The target is a RepB family plasmid replication initiator protein from the Chryseobacterium group.

Target sequence: MEEKLSFYEFTQLSKEEQYNLAFTLGEFINASEKGNVRFALYKLLNSYVEAVYDSTENKIITLTSFLKSD

Starting antibody Fv, with VH and VL each numbered sequentially: VH: QVQLQQSGPRLVRPSQTLSLTCAISGDSINNIFIFWSWIRQSPSRGLEWLGRTFFLSSFYNDYAVSVKSRITVNPDTSRNQFTLQLNSVTPEDTALYYCARFDTGIKALDIWGQGTLVTVSS VL: QSALTQPASVSGSPGQSITISCTGTSSDVGRYNRFSWYQQHPDKAPKVLLYEVSKRPSGVSSRFSGSKSGNTASLTISGLQAEDQADYHCSSIDSSGLVVFGGGTKLTVL

In silico complex, binder last:
């Protein structure tokens, strides 16, 4: 579907663009912690995006995206 | 309580660089959940988003297409502030300039600076 | 060119309800439910009134409500009061994650 960002199109964006879209357009779902690492889950159209944050280093470690199960 | 305090010259000559500073208290410029923004307001154009800086593992910027060739937003972690530089100004850049905090938790500009009216005139 | 269109002005009498519309010029701005509204009194900075279409920050009266249909967001002010006389700006986020504003609406309380 042209309206949703295809999985491949999203994964080809820079990390900055992925972060931008997740944090501006994504719907926050939940967060969890393991030690100093925080996991924030966002829904972006039919995809899920997880941001991994290091609270000690105060920075984003990575972004991982998943397709909604169909 | 988060506050944004603006400073900078209020009169700038055409072709020069407009430069404004926004000092942050009650929050940190490297807060990864915040995009630090500049907006301006004029009677003819209303509110106009200009750009932002935000922190992931380092600082990154996004700029409005209309000013992208002339704008720079610079974070300063040691002073907990960020600056706007707008090059090659014309009288059409005369406006009330605001810095503002974009909170990604609510997707909105929830804290605004007091505003600085900048006049571009010879 | 503004990505969001608002009426230039609206008016109402005390106690009435009024609605201000904000329509995206493309479907991108309506897709994500990211409309916000800002109230601005003269000589003051804008203040966030609603976010995510209809959510109110702490301290904002329940007289202010919001809704969205397709590409059009609506701000409704019930029980109109003199202090509601202000400029109202809608905002959204485009498909590139950048903030956009409407042209603003001047509300006059008669």
């Amino acid at each position: 579907m042209e309206e949703k960002l295809s999985f491949y199109e999203f994964t080809q964006l820079s990390k900055e663009e992925q972060y931008n879209l997740a944090f501006t357009l994504g719907e926050f779902i939940n967060a969890s912690e393991k030690g100093n690492v925080r996991f924030a889950l966002y829904k972006l159209l039919n995809s899920y995006v997880e941001a991994v944050y290091d609270s000690t280093e105060n920075k984003i470690i990575t972004l991982t995206s998943f397709l909604k199960s169909d | 309580q988060v506050q944004l305090q603006q400073s900078g010259p209020r009169l700038v000559r055409p072709s020069q660089t407009l430069s404004l500073t926004c000092a942050i208290s009650g929050d940190s410029i490297n807060n990864i959940f915040i995009f630090w923004s500049w907006i301006r307001q004029s009677p003819s154009r209303g509110l106009e988003w200009l750009g932002r800086t935000f922190f992931l593992s380092s600082f990154y910027n996004d700029y409005a297409v209309s000013v992208k060739s002339r704008i720079t937003v610079n974070p300063d972690t040691s002073r907990n502030q960020f600056t706007l530089q707008l090059n090659s100004v014309t009288p059409e850049d005369t406006a009330l300039y605001y810095c503002a905090r974009f909170d990604t938790g609510i997707k909105a500009l929830d804290i605004w600076g007091q505003g600085t009216l900048v006049t571009v005139s010879s | 060119q503004s990505a969001l269109t608002q009426p230039a002005s609206v008016s109402g009498s005390p106690g009435q309800s009024i609605t201000i519309s904000c329509t995206g010029t493309s479907s991108d701005v309506g897709r994500y439910n990211r409309f916000s509204w800002y109230q601005q009194h003269p000589d003051k900075a804008p203040k966030v009134l609603l976010y995510e279409v209809s959510k109110r920050p702490s301290g904002v009266s329940s007289r202010f409500s919001g809704s969205k249909s397709g590409n059009t967001a609506s701000l409704t002010i019930s029980g109109l009061q003199a202090e509601d006389q202000a400029d109202y700006h809608c905002s959204s986020i485009d498909s590139s994650g950048l903030v956009v504003f409407g042209g603003g609406t001047k509300l006059t309380v008669l």

All structures and outcomes here are computed predictions, untested by experiment.

## Mutant 1: VH 55, VL 95

The first mutant changes VH phenylalanine 55 to tyrosine and VL serine 95 to arginine, and is predicted to bind better than the starting design. In CDR-H2, Phe55 rests against target Lys59, whereas Tyr55 only grazes target Tyr19 and Asn58. Position 95 in CDR-L3 brushes target Leu21 and Leu25 either way, and VH Asn30 loses a hydrogen bond to target Asn58. These contacts do not explain the gain. This mutant becomes the reference.

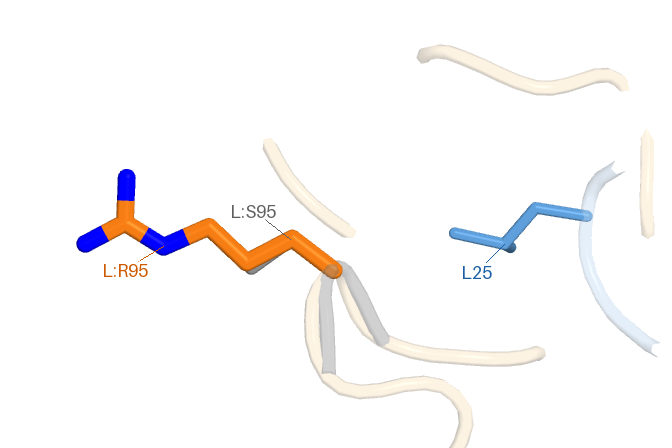
VL serine 95 to arginine beside target Leu25, with the old side chain gray, the new one orange and the target blue. These views use one predicted model apiece and draw its polar contacts as dashes; the discussion ignores those that don't recur across predictions.

## Mutant 2: VH 60, VL 32

Against the reference, VH tyrosine 60 to tryptophan with VL tyrosine 32 to alanine probably makes a much weaker binder. VH Tyr60 hydrogen-bonds to target Glu16, and VL Tyr32 covers target Leu25 and Leu45. The mutant cannot be placed reliably; losing either the hydroxyl or the hydrophobic cover could be responsible. Neither substitution is kept.

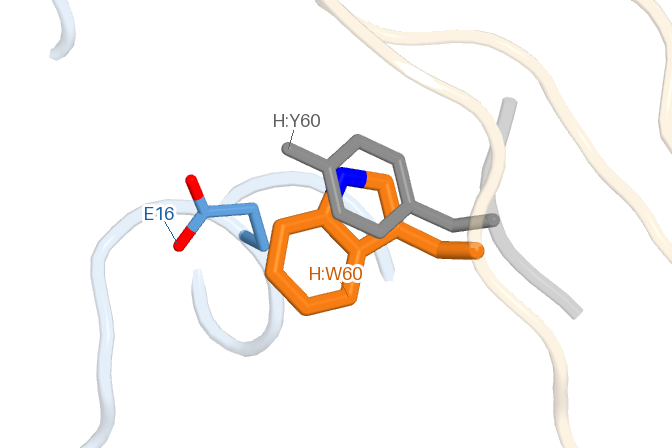
VH tyrosine 60 to tryptophan, with target Glu16.

## Mutant 3: VH 35 and 104

With VH phenylalanine 35 to aspartate and VH threonine 104 to asparagine, binding probably deteriorates sharply. Phe35 in CDR-H1 lies against target Tyr19 and Thr24, and Thr104 in CDR-H3 against target Phe23. No dependable pose emerges. Burying a charge against this largely nonpolar helix face is a plausible cost, but the two effects cannot be separated. Both are dropped.

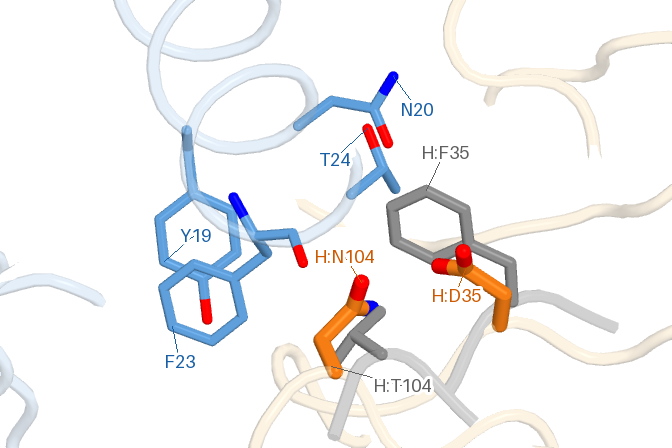
VH phenylalanine 35 to aspartate and threonine 104 to asparagine, with target Tyr19, Phe23 and Thr24.

## Mutant 4: VH 52

Next is VH arginine 52 to lysine, predicted to enhance binding. Either residue hydrogen-bonds from CDR-H2 to target Asn20, and VH framework residue Asp62 now does so too. The smaller lysine tip may leave room for this extra partner. Lys52 enters the reference.

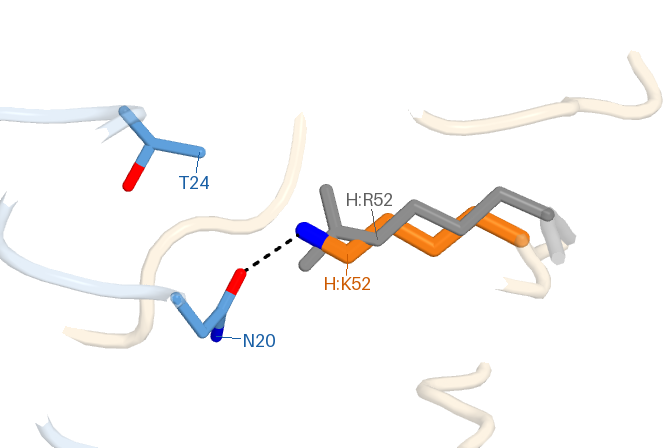
VH arginine 52 to lysine, with target Asn20 and Thr24.

## Mutant 5: VL 95

Compared with the reference, reverting VL arginine 95 to serine probably gives an equally good binder. Arginine leans on target Glu3, while serine only skims target Glu3, Leu21 and Leu25. That packing seems to add little, which hints that VH Tyr55 mattered more in the first mutant. Arg95 stays.

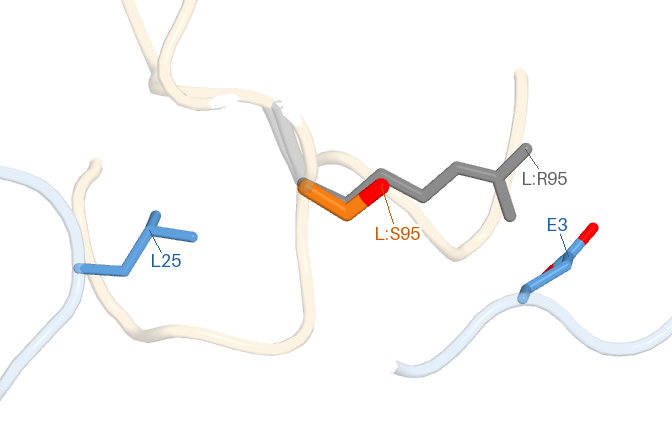
VL arginine 95 to serine, with target Glu3 and Leu25.

## Mutant 6: VH 56

For VH leucine 56 to alanine, binding probably remains about the same. Alanine gives up target Glu16 but still touches target Tyr19 and Ile60, and its backbone hydrogen-bonds to that of Ile60. VH Phe35, Tyr55 and Ser57 gain packing, while VH Ile32 loses its bond to target Tyr19 and VH Phe33 leaves target Phe23 and Tyr53. Gains and losses apparently cancel, and the reference stands.

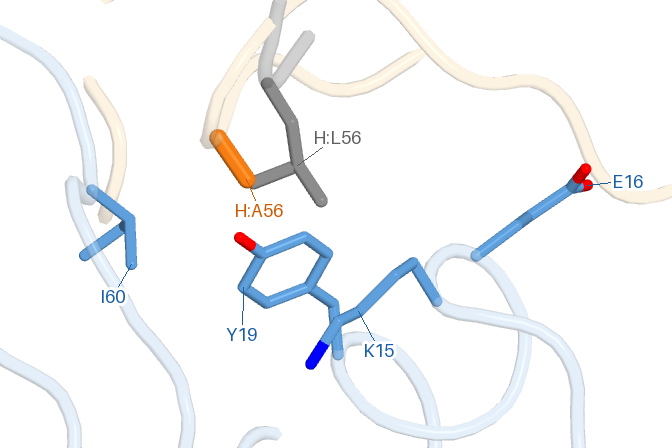
VH leucine 56 to alanine, with target Glu16, Tyr19 and Ile60.

## Mutant 7: VH 56, VL 98

VH leucine 56 to alanine returns alongside VL leucine 98 to tyrosine, and the prediction is enhanced binding. Ala56 again makes the backbone bond to target Ile60, with similar shifts nearby. Since alanine alone is neutral, Tyr98 appears to supply the difference, at least in this pairing. Neither residue at 98 touches the target consistently, so the effect may be indirect. Both substitutions carry forward.

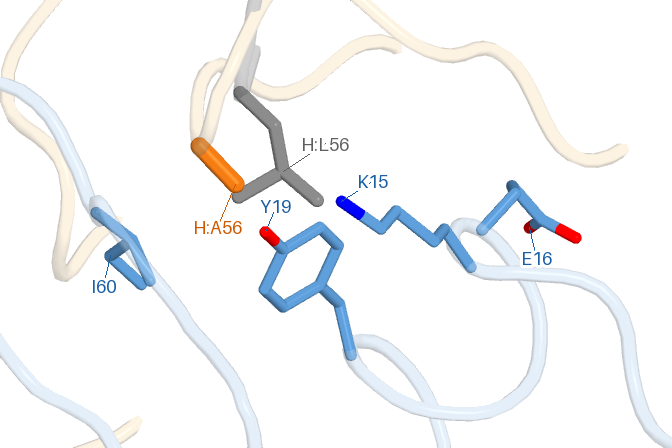
VH leucine 56 to alanine, with target Lys15, Glu16, Tyr19 and Ile60.

## Mutant 8: VL 93

Relative to the reference, VL isoleucine 93 to asparagine probably yields a comparable binder. Isoleucine's packing on target Thr24 and Leu25 fades to a light touch. VH Asp62 loses its bond to target Asn20 and VH Phe102 leaves target Thr24, while VH Ala56 gains target Ile60. This CDR-L3 contact seems dispensable, but the substitution is not adopted.

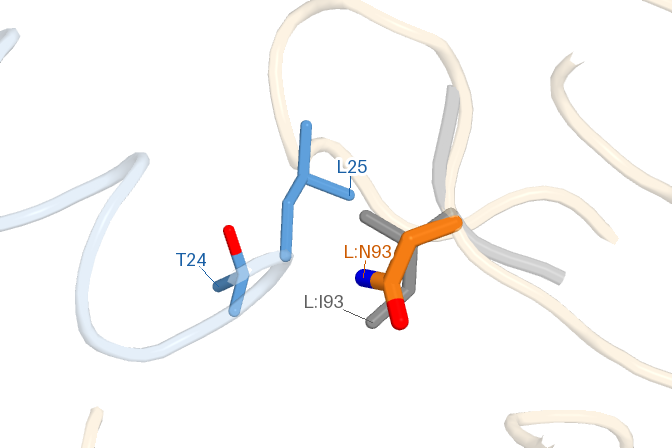
VL isoleucine 93 to asparagine, with target Thr24 and Leu25.

## Mutant 9: VH 33

With VH phenylalanine 33 to aspartate, binding probably worsens greatly. Phenylalanine only grazes target Arg38 here and aspartate has no stable contact, so direct packing explains little. The charge may disturb CDR-H1, and VH Asp62 now sits near the like-charged target Glu17. Phe33 stays.

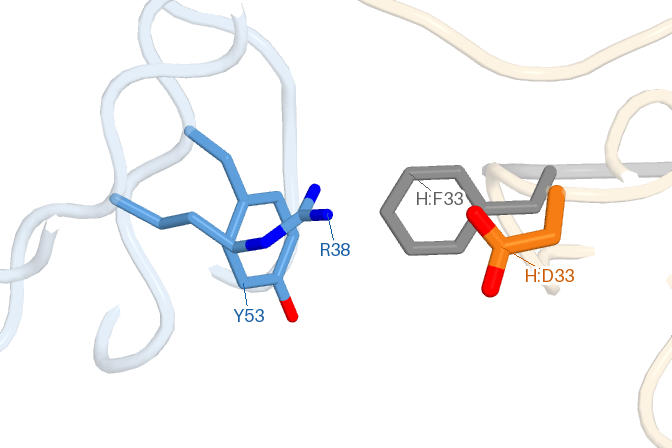
VH phenylalanine 33 to aspartate, with target Arg38 and Tyr53.

## Mutant 10: VL 97

VL glycine 97 to leucine is predicted to reduce binding severely. Glycine skims target Asn20, Leu21, Thr24 and Leu25, and leucine presses against them. Meanwhile VH Phe54 and Ser57 leave target Tyr19, and VH Ala56 loses its backbone bond to target Ile60. Bulk in CDR-L3 seems to lever CDR-H2 out of place. Glycine is retained.

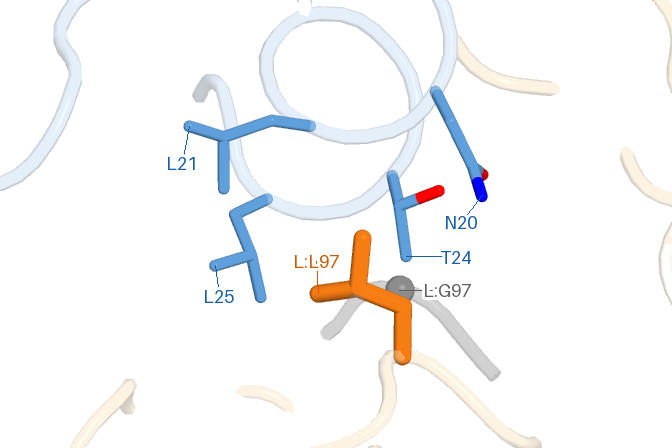
VL glycine 97 to leucine, with target Asn20, Leu21, Thr24 and Leu25.

## Mutant 11: VL 34

Set against the reference, VL arginine 34 to valine probably binds about equally well. Arginine reaches from CDR-L1 to hydrogen-bond with the backbone of target Thr24, Leu25 and Gly26, where the helix ends; valine scarcely reaches it. VH Lys107 gains a bond to the target Thr24 backbone, which may compensate. Arg34 stays.

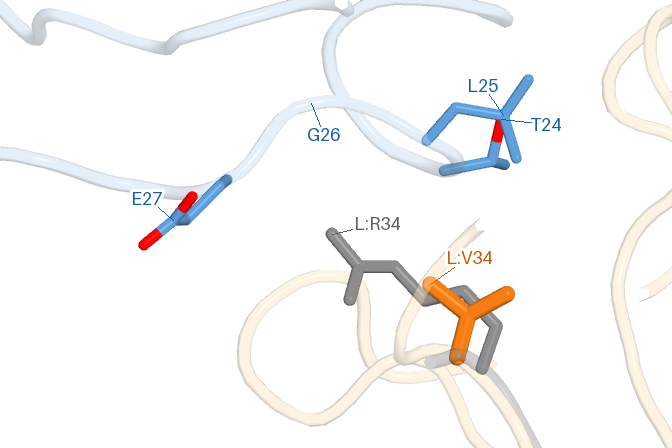
VL arginine 34 to valine, with target Thr24, Leu25 and Gly26.

## Mutant 12: VH 31, 52 and 102

When VH takes asparagine 31 to arginine, lysine 52 to arginine and phenylalanine 102 to tryptophan, binding probably improves. Position 31 has no lasting contact either way, Arg52 keeps the bond to target Asn20, and Trp102 keeps the packing on target Thr24. VH Phe33 and Ala56 regain target Phe23 and Ile60 respectively, while VH Asp62 loses target Asn20 and VL Ile93 loses target Thr24. The larger ring may fill the interface better, but no substitution can be credited alone. All three enter the reference.

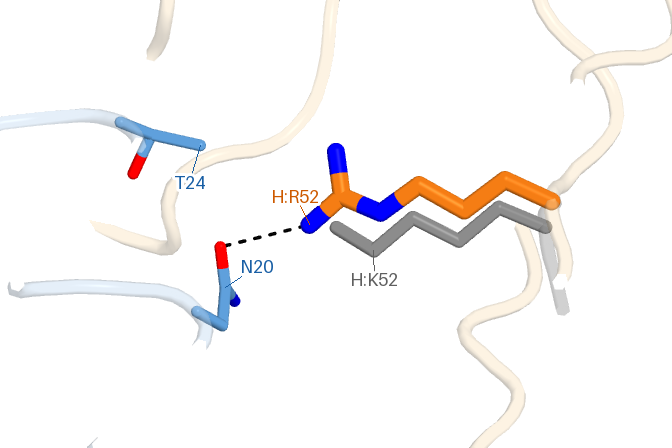
VH lysine 52 to arginine, with target Asn20 and Thr24.

## Mutant 13: VH 57 and 60, VL 95

This mutant combines VH serine 57 to arginine, VH tyrosine 60 to phenylalanine and VL arginine 95 to tyrosine, and predicted binding falls steeply. Both VH positions still touch target Tyr19, and Phe60 keeps target Glu16. However, the salt bridge that VL Arg95 now makes with target Glu3 disappears, and VH Tyr55 leaves target Asn58 and Lys59. Either loss might outweigh the new CDR-H1 contacts with target Tyr53 and Asn58. The reference stands.

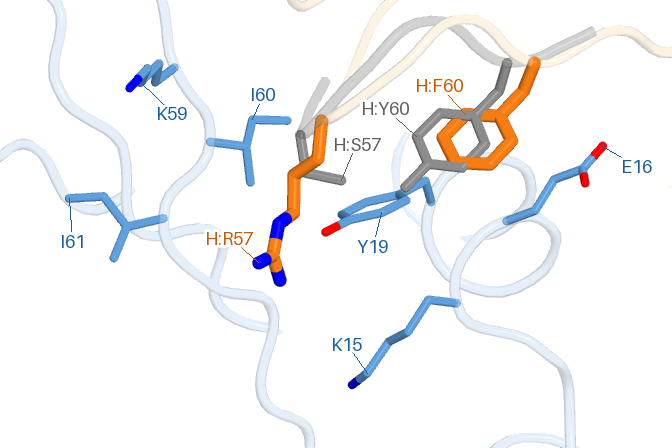
VH serine 57 to arginine and tyrosine 60 to phenylalanine, with target Glu16, Tyr19 and Lys59.

## Mutant 14: VH 33

Versus the reference, VH phenylalanine 33 to leucine probably makes a similarly good binder. Both side chains meet target Phe23, although VH Ile32 loses target Lys59. Together with the aspartate result, this suggests that hydrophobicity matters more here than aromaticity. Phe33 is retained.

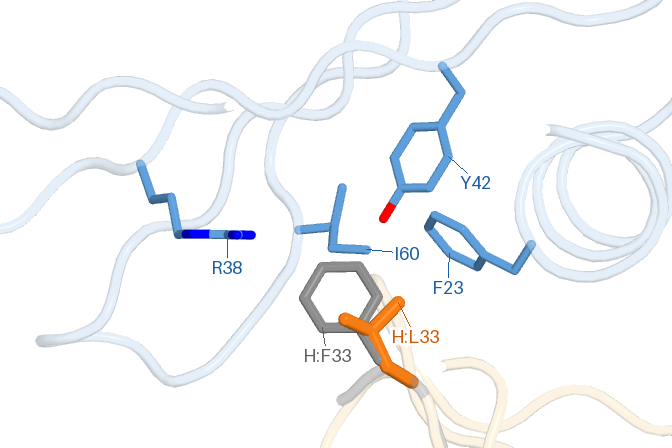
VH phenylalanine 33 to leucine, with target Phe23, Arg38, Tyr42 and Ile60.

## Mutant 15: VL 97

For VL glycine 97 to histidine, binding probably declines drastically. Like leucine, histidine presses on target Asn20, Leu21, Thr24 and Leu25. Despite added contacts elsewhere, hydrogen bonds are lost from VH Lys107 to the target Phe23 backbone and from the VL Ser96 backbone to target Asn20. Crowding is again the likely cause, and glycine stays.

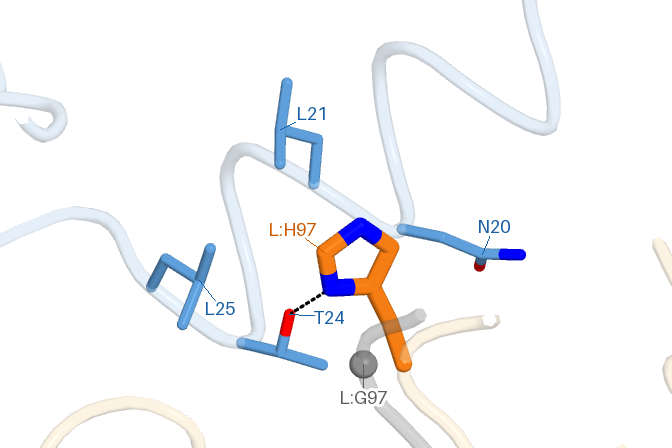
VL glycine 97 to histidine, with target Asn20, Leu21, Thr24 and Leu25.

## Mutant 16: VH 32, VL 97

Pairing VH isoleucine 32 to threonine with VL glycine 97 to threonine is predicted to reduce binding greatly. Ile32 nestles against target Tyr53, Lys59 and Ile60, and Gly97 lies close to the target helix. The mutant has no trustworthy pose. Crowding at 97 fits the earlier results, but poorer hydrophobic packing at 32 may contribute. Neither is kept.

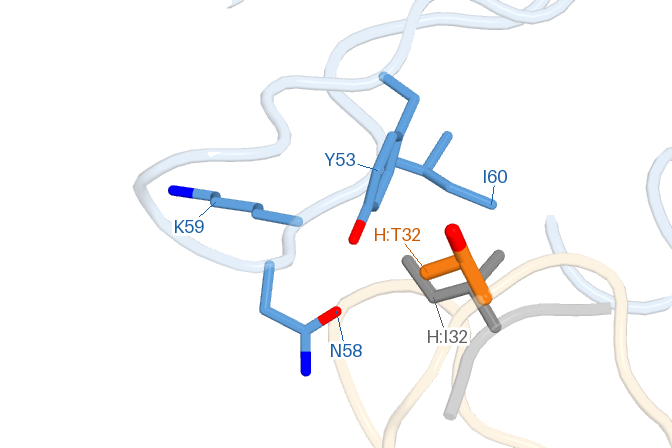
VH isoleucine 32 to threonine, with target Tyr53, Asn58, Lys59 and Ile60.

## The resulting design

Mutant 12 is the best overall, with far better predicted binding than the start and a moderately confident interface. It carries VH Arg31, Tyr55, Ala56 and Trp102, and VL Arg95 and Tyr98.

Final sequence: VH: QVQLQQSGPRLVRPSQTLSLTCAISGDSINRIFIFWSWIRQSPSRGLEWLGRTFYASSFYNDYAVSVKSRITVNPDTSRNQFTLQLNSVTPEDTALYYCARWDTGIKALDIWGQGTLVTVSS VL: QSALTQPASVSGSPGQSITISCTGTSSDVGRYNRFSWYQQHPDKAPKVLLYEVSKRPSGVSSRFSGSKSGNTASLTISGLQAEDQADYHCSSIDRSGYVVFGGGTKLTVL

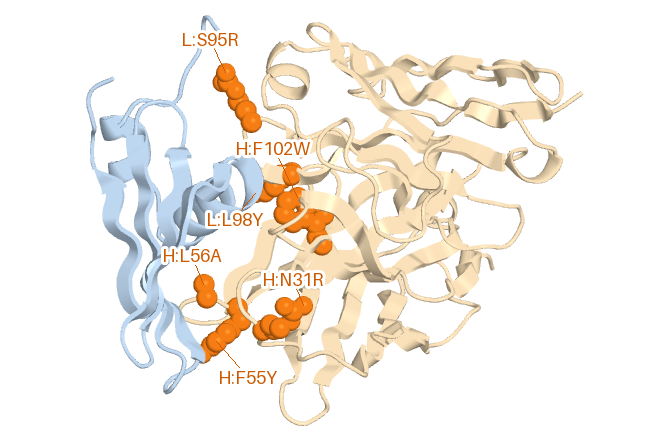
The final complex, with the target pale blue, the binder pale orange and side chains that differ from the start as orange spheres.

## What this target favors

The predictions favor largely aromatic cover for target Tyr19, Phe23, Thr24 and Leu25, supplied by VH Phe35, Phe54, Tyr60 and Trp102 and VL Tyr32, with either phenylalanine or leucine at VH 33. The target strand from Asn58 to Ile60 is met by hydrophobic VH Ile32, hydrogen-bonding VH Tyr55 and small VH Ala56, the last favored together with VL Tyr98.

Basic side chains provide the main polar contacts: VH 52 to target Asn20, VH Lys107 to the backbone at the helix end, and VL Arg95 to target Glu3, though that salt bridge is never tested alone. VL 34 and 93 appear more tolerant.

The predictions argue for keeping glycine at VL 97, where extra contacts accompany weaker modelled binding, and for avoiding aspartate at VH 33. Aspartate at VH 35, threonine at VH 32, and replacement of VH Tyr60 or VL Tyr32 also look risky, although each is seen only alongside other substitutions.